Q: The target is a rhodanese-like protein from Rubinisphaera, and the binder is an antibody Fv with a heavy chain (H:) and a light chain (L:).

Target sequence: MQTINRQQARELIDNEPDLAVVEVLNQEEYADFHLPRAEHVPYGDQFDQQIEQKFSDKTRPMLVYCKNTECPASDKAASRLDELGYRSVFDYEAGKVDWKEAGLPVER

Starting binder: VH: QVQLQQSGPELVKPGASVKMSCKASGYTSTFYNIGWVKQRTGQGLEWIGEINLNTGKIYYNEKFKDKATLTADKSSNTAYMQLSSLTSEDSAVYFCARADLLRRGAMDYWGQGTTVTVSS VL: DIELTQSPASLSASVGETVTITCRASGNIGDLLAWYQQKQGKSPQLLVYKASTLADGVPSRFSGSGSGTQYSLKINSLQPEDFGSYYCQHLGGAYGITFGGGTKLEIK

Structure prediction before any mutation:
Amino acid sequence: MQTINRQQARELIDNEPDLAVVEVLNQEEYADFHLPRAEHVPYGDQFDQQIEQKFSDKTRPMLVYCKNTECPASDKAASRLDELGYRSVFDYEAGKVDWKEAGLPVER
Amino acid sequence: QVQLQQSGPELVKPGASVKMSCKASGYTSTFYNIGWVKQRTGQGLEWIGEINLNTGKIYYNEKFKDKATLTADKSSNTAYMQLSSLTSEDSAVYFCARADLLRRGAMDYWGQGTTVTVSS
Amino acid sequence: DIELTQSPASLSASVGETVTITCRASGNIGDLLAWYQQKQGKSPQLLVYKASTLADGVPSRFSGSGSGTQYSLKINSLQPEDFGSYYCQHLGGAYGITFGGGTKLEIK
Repeated sequence: MQTINRQQARELIDNEPDLAVVEVLNQEEYADFHLPRAEHVPYGDQFDQQIEQKFSDKTRPMLVYCKNTECPASDKAASRLDELGYRSVFDYEAGKVDWKEAGLPVER
Repeated sequence: QVQLQQSGPELVKPGASVKMSCKASGYTSTFYNIGWVKQRTGQGLEWIGEINLNTGKIYYNEKFKDKATLTADKSSNTAYMQLSSLTSEDSAVYFCARADLLRRGAMDYWGQGTTVTVSS
Repeated sequence: DIELTQSPASLSASVGETVTITCRASGNIGDLLAWYQQKQGKSPQLLVYKASTLADGVPSRFSGSGSGTQYSLKINSLQPEDFGSYYCQHLGGAYGITFGGGTKLEIK
């Protein structure tokens, strides 16, 4: 997995239609707001099963994120995706608060 | 422009080892692996493995796991492959190629190949 | 492991003809297939990825199709520079990457 910044996350989301965008926070955080095209797969006991069911193509580029730099869930999720054999995992470390504070579009 | 420059041809004895290089240039993205492919004279292509120059993550074809060792030097953008315990079956052209992580790992740029000849 | 069987092993065709070469996978690989062209004495070049997406700079006379276990590369209006060998590749995860045996195309 590779850690990426906001500019890289923006370029991937804008230019790569095959990119899977995954929020790993709980349902309440996802429903509040999320990045464009984001799907919800919370990090926890069922993460492995849910991610493999939703994203069976382990070559698909994947961007994972959580709330902010203090949230460890995206780094843990990205590391777990590496262990599961996903080849193209990008961890947006600064998270969705950084995205929203930069004035970038969000979805609800 | 992306370029992959491979090291020159190698003439080696059976039982020896050889280490070849693949230097990537003209490329600013970090979203790729360097893959290695074997082709014996008049034969098809065999995938050996891949390495990410930035993370050091390595993937091997099980067939080559005990034959090839992949390493990388991030500071020089160079990938290396070492072949050990050489036999005549290892005589081939070895290509490196860029496996584009945004394109499912498709190999969109190839080096010119390194010819390895194993002879007594 | 996925095995790829290409057919025919070789074929001859005249300039201006349309040809189709095939690749059969031993199991379902979806759209995770690429095609390469290798001219005599040269490195391979990417033609198609994701079964049907043309790589940048590839002439539109090339087209890929198929899904599941059956895939084709079609070359319309053959040109003299199309002579060479063609390989399919499974774009699997860490342990599933394989090449087909190749198809040699001779121009007459």

Structures and outcomes alike are computed here, read from a model's score of the interface, and none of them is measured. Residues are counted in order along each chain, and those without a prefix belong to the target. The start is the first reference. What does L:G92→S do, putting a small polar side chain into the third light-chain loop, CDR-L3?

A: It is a poorer predicted binder, so the reference stays. The contacts don't say why. L:G92 hydrogen-bonds to the target's R87 through its backbone, and L:S92 keeps that bond. The added hydroxymethyl group finds no listed partner, and the cause of the loss stays open.

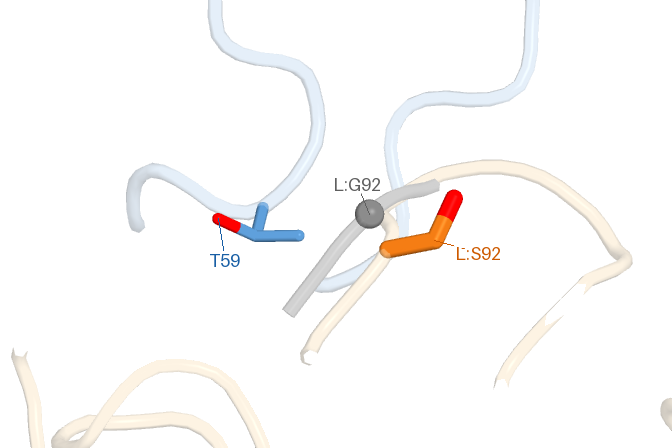
L:G92→S near the target's T59, with the old side chain in gray, the new one in orange and the target in blue. Here and below, any dashes link polar atoms that lie close in one sampled model; the discussion ignores those that don't recur across predictions.

Q: Next is H:A99→R, in CDR-H3. A methyl group gives way to a long, positively charged side chain. Does the longer reach pay?

A: Predicted affinity is far lower, and the change is dropped. H:A99 makes no steady contact with the target, so no favorable contact of its own is being traded away. With arginine there, the model no longer settles on a binding pose, which leaves no new contacts to read. A likely reason is size: the loop may have no room for so large a side chain.

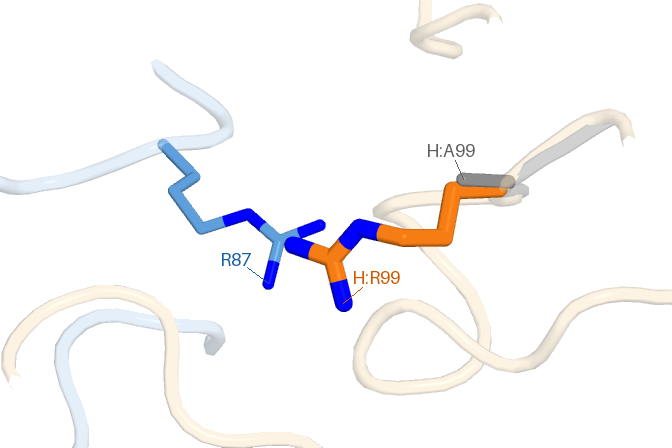
H:A99→R laid onto the earlier design's pose, with the target's R87.

Q: The following candidate carries three changes: H:R104→M in CDR-H3, L:G30→D in CDR-L1 and L:G93→T in CDR-L3. How does the set fare?

A: It is predicted to bind more tightly and becomes the reference, with all three changes carried forward. H:R104 forms salt bridges with D18 and D57 and packs against T59 and R60, though R60 has the same charge. H:M104 gives up those salt bridges and lies against T59 and R87. L:D30 now rests on K58, where glycine has no steady contact. L:T93 hydrogen-bonds to D82, including its backbone, and packs on R87, where glycine has only slight contact.

The whole pose also moves. H:T30 picks up a bond to Q8, H:F31 reaches E11 but leaves I4, H:N52 bonds to Q2, and L:K50 loses its salt bridge with D18. The new light-chain contacts may help, but with three changes and a shifted pose, no single one can take the credit.

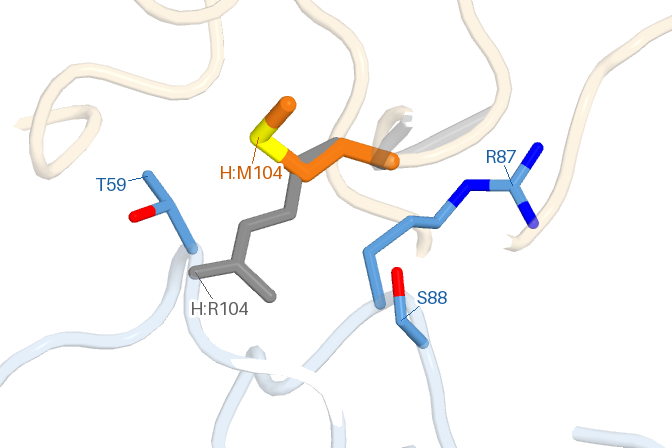
H:R104→M, with the old binder laid onto the new pose, beside the target's T59, R87 and S88.

Q: H:F31→V trades an aromatic ring in CDR-H1 for a smaller greasy side chain. Is staying hydrophobic enough?

A: No, the model predicts a large loss, and phenylalanine stays. In the reference, H:F31 packs against Q8, E11, L12 and F90 of the target. With valine, no pose is reliable enough to compare. Valine is still hydrophobic but smaller and has no ring, so it probably fills this site poorly.

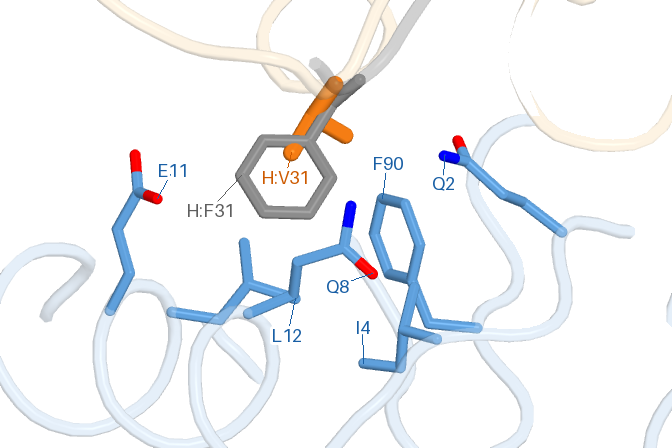
H:F31→V among the target's Q2, I4, Q8, E11, L12 and F90.

Q: Now three light-chain changes together: L:D30→G and L:L32→A in CDR-L1, and L:A94→S in CDR-L3. Two side chains shrink and one gains a hydroxyl. What happens?

A: The set is predicted to be harmless, coming out level with the reference, and it isn't adopted. L:G30 loses the contact with K58. L:L32 packs on K58 and T59, while L:A32 only grazes T59. Position 94 has light contacts before and after.

The heavy chain shifts as well. H:N54 packs on Q2, its side chain bonds to the backbone of T3, and H:T55 does the same with the backbone of M1. Against that, H:T55 leaves T3, H:L101 leaves Q2 and H:M104 leaves R87. Gains and losses may roughly cancel, but the separate effects can't be told apart.

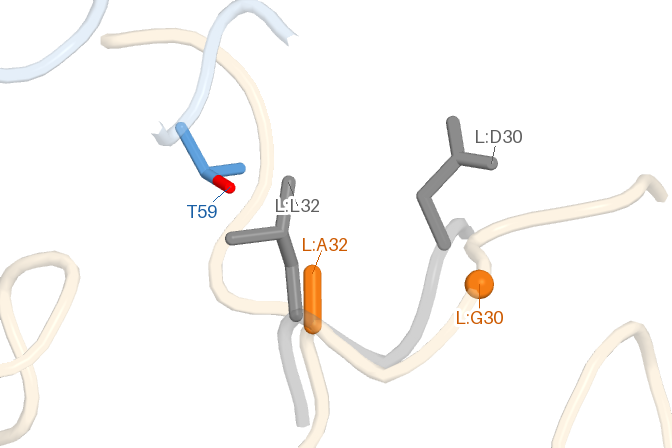
L:L32→A and L:D30→G, with the old binder laid onto the new pose, near the target's T59.

Q: Another triple: H:F31→Q and H:N33→G in CDR-H1, with L:T93→S in CDR-L3. Does a polar side chain at H:31 do any better than valine?

A: This candidate is predicted to bind far more weakly, and the reference is unchanged. H:F31 holds the packing against Q8, E11, L12 and F90, H:N33 only brushes R87, and L:T93 bonds to D82 and packs on R87. The model finds no dependable pose for the triple, so the replacements can't be examined one by one. Losing the aromatic ring is a plausible contributor, since valine alone at H:31 also fares badly, but the shares of the three changes remain unknown.

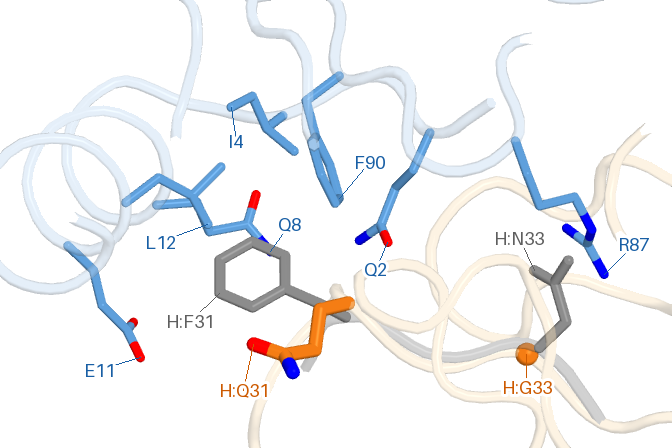
H:F31→Q and H:N33→G laid onto the earlier design's pose, with the target's Q2, I4, Q8, E11, L12, R87 and F90.

Q: L:D30→N keeps nearly the same shape in CDR-L1 but removes the negative charge. Which way does that go?

A: It is a better predicted binder and the new reference, so L:N30 is carried forward. The listed contact is the same for both: aspartate and asparagine each pack on K58. Attraction between opposite charges would seem to favor aspartate beside that lysine, so the contacts don't explain the gain. What the comparison does isolate is a preference for the neutral side chain.

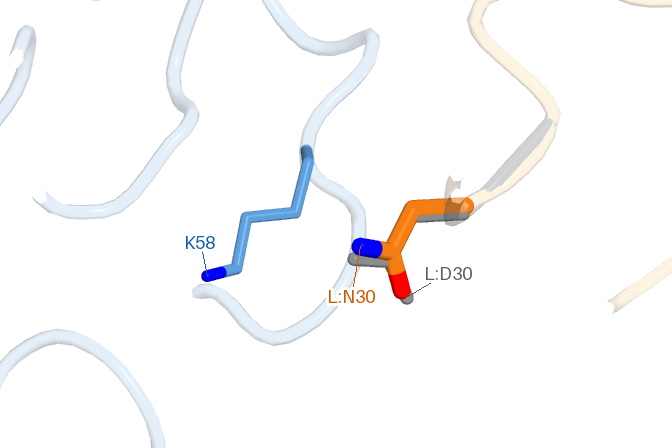
L:D30→N beside the target's K58.

Q: In CDR-H2, H:Y59→V removes both a ring and a hydroxyl. What does the model make of it?

A: A predicted loss, and tyrosine is kept. The side chain of H:Y59 hydrogen-bonds to the backbone of M1, and the residue also bonds to D82 and packs against it. H:V59 has no steady contact with the target. H:M104 gains a backbone hydrogen bond to R87, which evidently doesn't make up the difference. The likely reason is that valine can neither hydrogen-bond through its side chain nor reach as far as tyrosine.

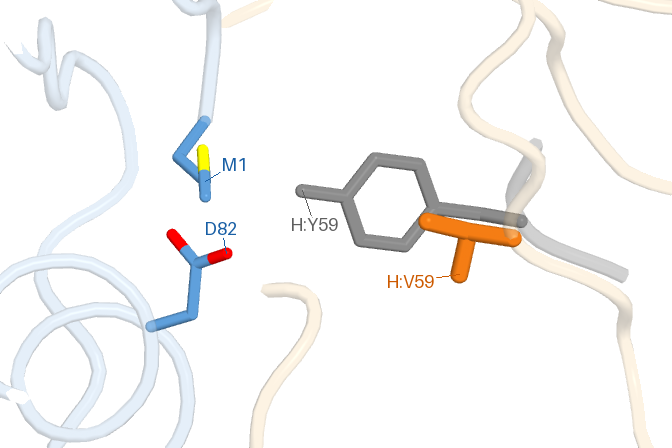
H:Y59→V near the target's M1 and D82.

Q: L:L32→S takes a greasy side chain in CDR-L1 and makes it small and polar. Does that matter on its own?

A: It is predicted to be very harmful, and leucine stays. L:L32 packs on K58 and T59, whereas L:S32 has only a faint contact with T59. Losses appear in the heavy chain too: H:K57 no longer packs on M1, and H:Y59 loses its hydrogen bond and packing with D82. Alanine at L:32 is tolerated in the earlier triple, so small size alone may not be the problem. Serine's polarity is a possible reason.

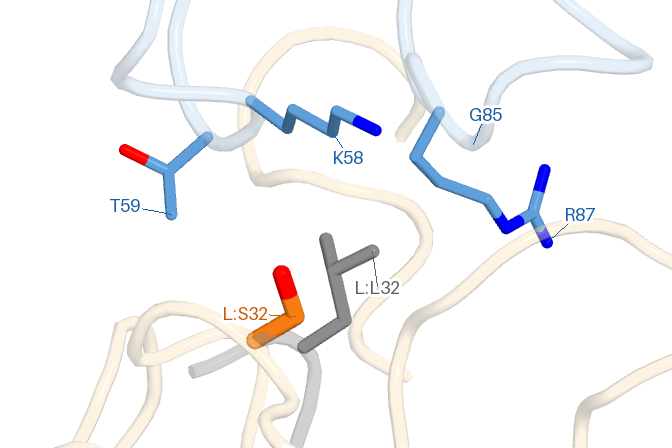
L:L32→S with the target's K58, T59, G85 and R87.

Q: L:K50→F, in CDR-L2, swaps a flexible charged chain for a flat aromatic one. Better packing, or worse?

A: Predicted affinity is much lower, and lysine remains. In the reference, L:K50 packs on T59. With phenylalanine the model reaches no trustworthy pose, so there is no new contact to compare. The rigid ring may simply not fit where the slimmer lysine does.

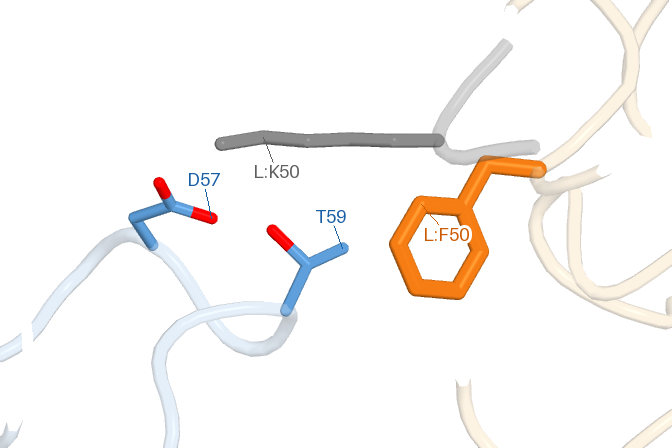
L:K50→F near the target's D57 and T59.

Q: Three changes come together here: H:N33→K in CDR-H1, H:L101→D in CDR-H3 and L:T93→I in CDR-L3. Two add charge and one removes a hydroxyl. The result?

A: The model predicts a large loss, and none of the three is kept. H:N33 lightly touches R87. H:L101 packs on Q2 and F90 and makes a backbone hydrogen bond to S88. L:T93 bonds to D82 and packs on R87. No convincing pose emerges for the new version. A charged aspartate is a poor substitute for leucine against F90, which may be part of the reason, but the candidate doesn't separate the three effects.

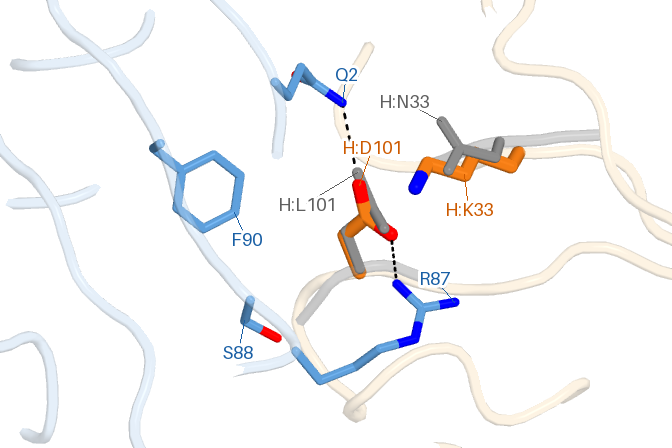
H:L101→D and H:N33→K with the target's Q2, R87, S88 and F90.

Q: H:N52→G strips the side chain from a CDR-H2 position. Can the loop do without it?

A: Not without cost: this is a poorer predicted binder, and asparagine stays. H:N52 hydrogen-bonds to Q2 and packs on it, while H:G52 has no steady contact. H:T55 moves onto Q2, apparently without full compensation. Glycine has no side chain with which to replace the lost contacts, which probably accounts for the drop.

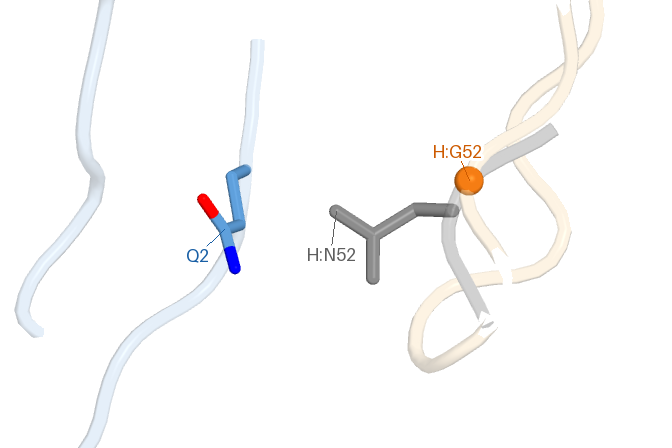
H:N52→G beside the target's Q2.

Q: L:L91→D puts a negative charge into CDR-L3, on a target surface that includes R87. Does the charge find a use?

A: It does, yet the candidate is predicted to bind far more weakly, and leucine is retained. L:L91 makes a backbone hydrogen bond to R87. L:D91 instead forms a salt bridge with R87 and packs on it, but L:T93 loses its hydrogen bond to D82 and its packing on R87. The new salt bridge probably doesn't repay what the neighboring contacts lose.

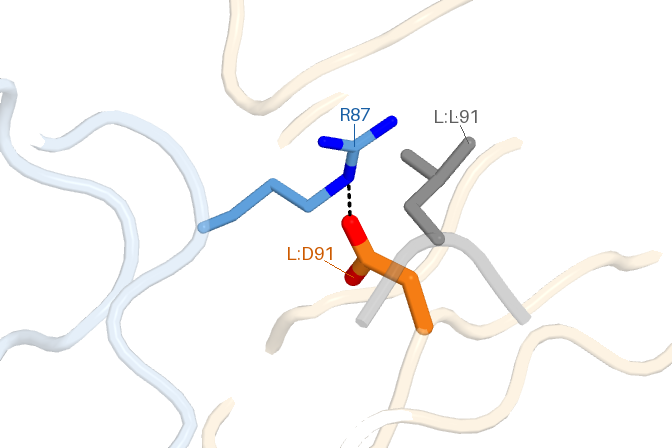
L:L91→D beside the target's R87.

Q: Back to CDR-H3, where H:M104→N replaces a greasy side chain with a polar amide. What follows?

A: A predicted gain, this time from a single change, and H:N104 enters the reference. H:M104 packs on T59 and R87. H:N104 keeps both contacts and adds hydrogen bonds: its side chain bonds to the backbone of T59, and the residue bonds to S88, partly through its own backbone. H:L102 also packs on L12. Asparagine's ability to hydrogen-bond, which methionine's side chain largely lacks, is the likely reason.

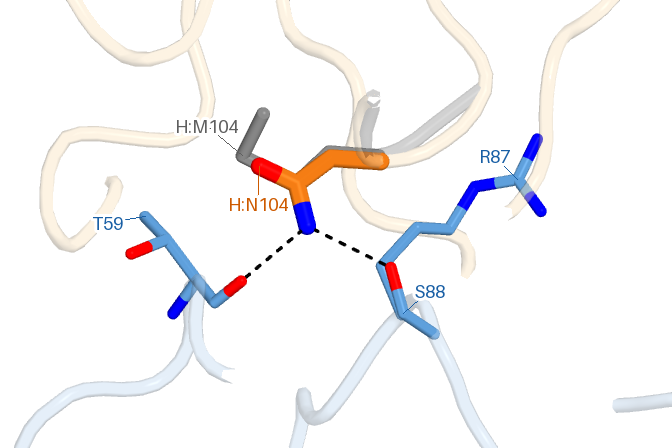
H:M104→N with the target's T59, R87 and S88.

Q: H:N104→T keeps that position polar but makes the side chain shorter and branched. Is polarity all it needs?

A: Apparently not. The model predicts a large loss, and asparagine stays. H:T104 makes no steady contact, so the bonds and packing with T59, R87 and S88 all go. H:G105 gains a backbone hydrogen bond to R87, but H:Y59 no longer packs on D82, H:L101 leaves F90, and L:T93 loses its bond to D82. Threonine can hydrogen-bond too, so its different size and shape are the more likely cause.

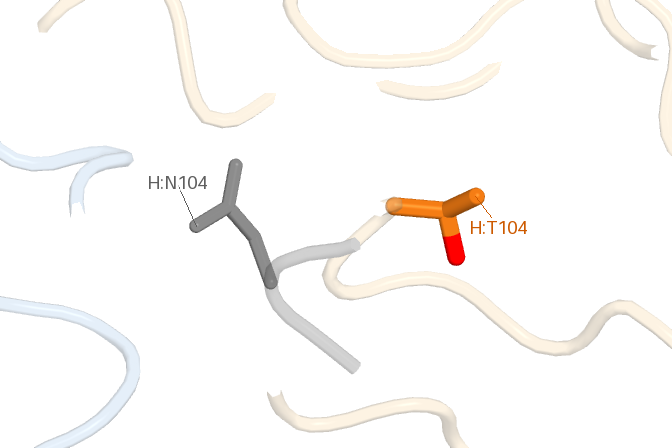
H:N104→T, with the old binder laid onto the new pose and no target residue close enough to be drawn.

Q: Next door, H:G105→P puts the stiffest residue where the most flexible one sits. How does CDR-H3 take it?

A: Badly, by prediction: affinity is far lower, and glycine is kept. H:G105 barely meets R87, while H:P105 packs on T59 and R87 and makes a backbone hydrogen bond to R87. Elsewhere, H:F31 leaves E11, H:L101 leaves Q2, and the side chain of H:N104 loses its bond to the backbone of T59. Proline's stiffness may disturb the loop, so that local gains come at the expense of better contacts.

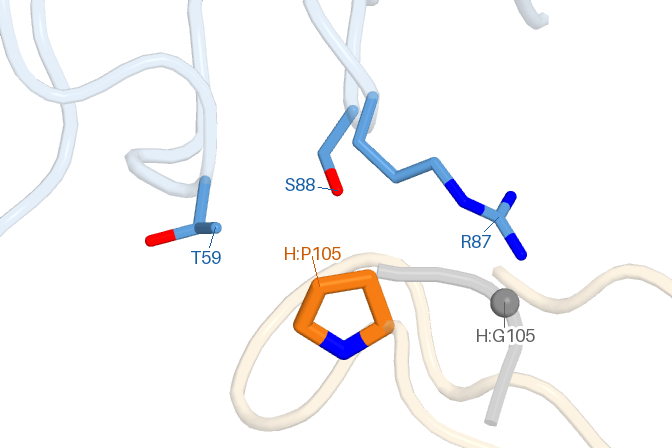
H:G105→P with the target's T59, R87 and S88.

Q: Which design is the overall best, then?

A: The one that brought in H:N104. It differs from the start by H:R104→N, L:G30→N and L:G93→T, and it is predicted to bind far more tightly than the start.

Final binder: VH: QVQLQQSGPELVKPGASVKMSCKASGYTSTFYNIGWVKQRTGQGLEWIGEINLNTGKIYYNEKFKDKATLTADKSSNTAYMQLSSLTSEDSAVYFCARADLLRNGAMDYWGQGTTVTVSS VL: DIELTQSPASLSASVGETVTITCRASGNINDLLAWYQQKQGKSPQLLVYKASTLADGVPSRFSGSGSGTQYSLKINSLQPEDFGSYYCQHLGTAYGITFGGGTKLEIK

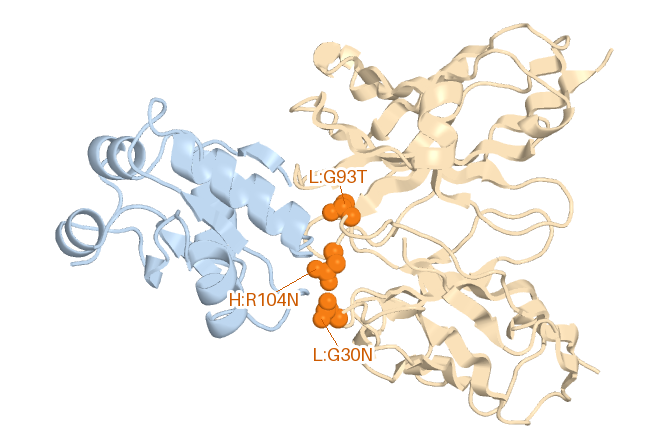
The whole final complex, with the target in pale blue, the binder in pale orange and the side chains that differ from the start as orange spheres.

Q: What does this target want from a binder?

A: The predictions favor a large aromatic at H:31, packed against Q8, E11, L12 and F90. Valine there is heavily penalized, and glutamine fails in company with other changes. They favor tyrosine at H:59 for M1 and D82, and asparagine at H:52 for Q2. H:104 wants asparagine, whose fit with T59, R87 and S88 neither methionine nor threonine matches.

H:L101 and H:L102 offer greasy contacts around F90. Aspartate at H:101 appears only in a failed triple, and H:102 is never varied. H:E50 forms a salt bridge with R87, also untested.

On the light chain, neutral asparagine is preferred to aspartate at L:30. Leucine suits L:32 better than serine, though alanine passes in a mixed set. Lysine at L:50 and leucine at L:91 are favored over the single replacements tried. Threonine at L:93 looks useful for D82 and R87, but it is only ever changed alongside other residues.

The predictions advise against bulk at H:99, proline at H:105 and even a small side chain at L:92. They also caution against judging a change by its new contact alone: L:D91 gains a salt bridge and H:P105 gains packing, yet both are predicted to bind far more weakly.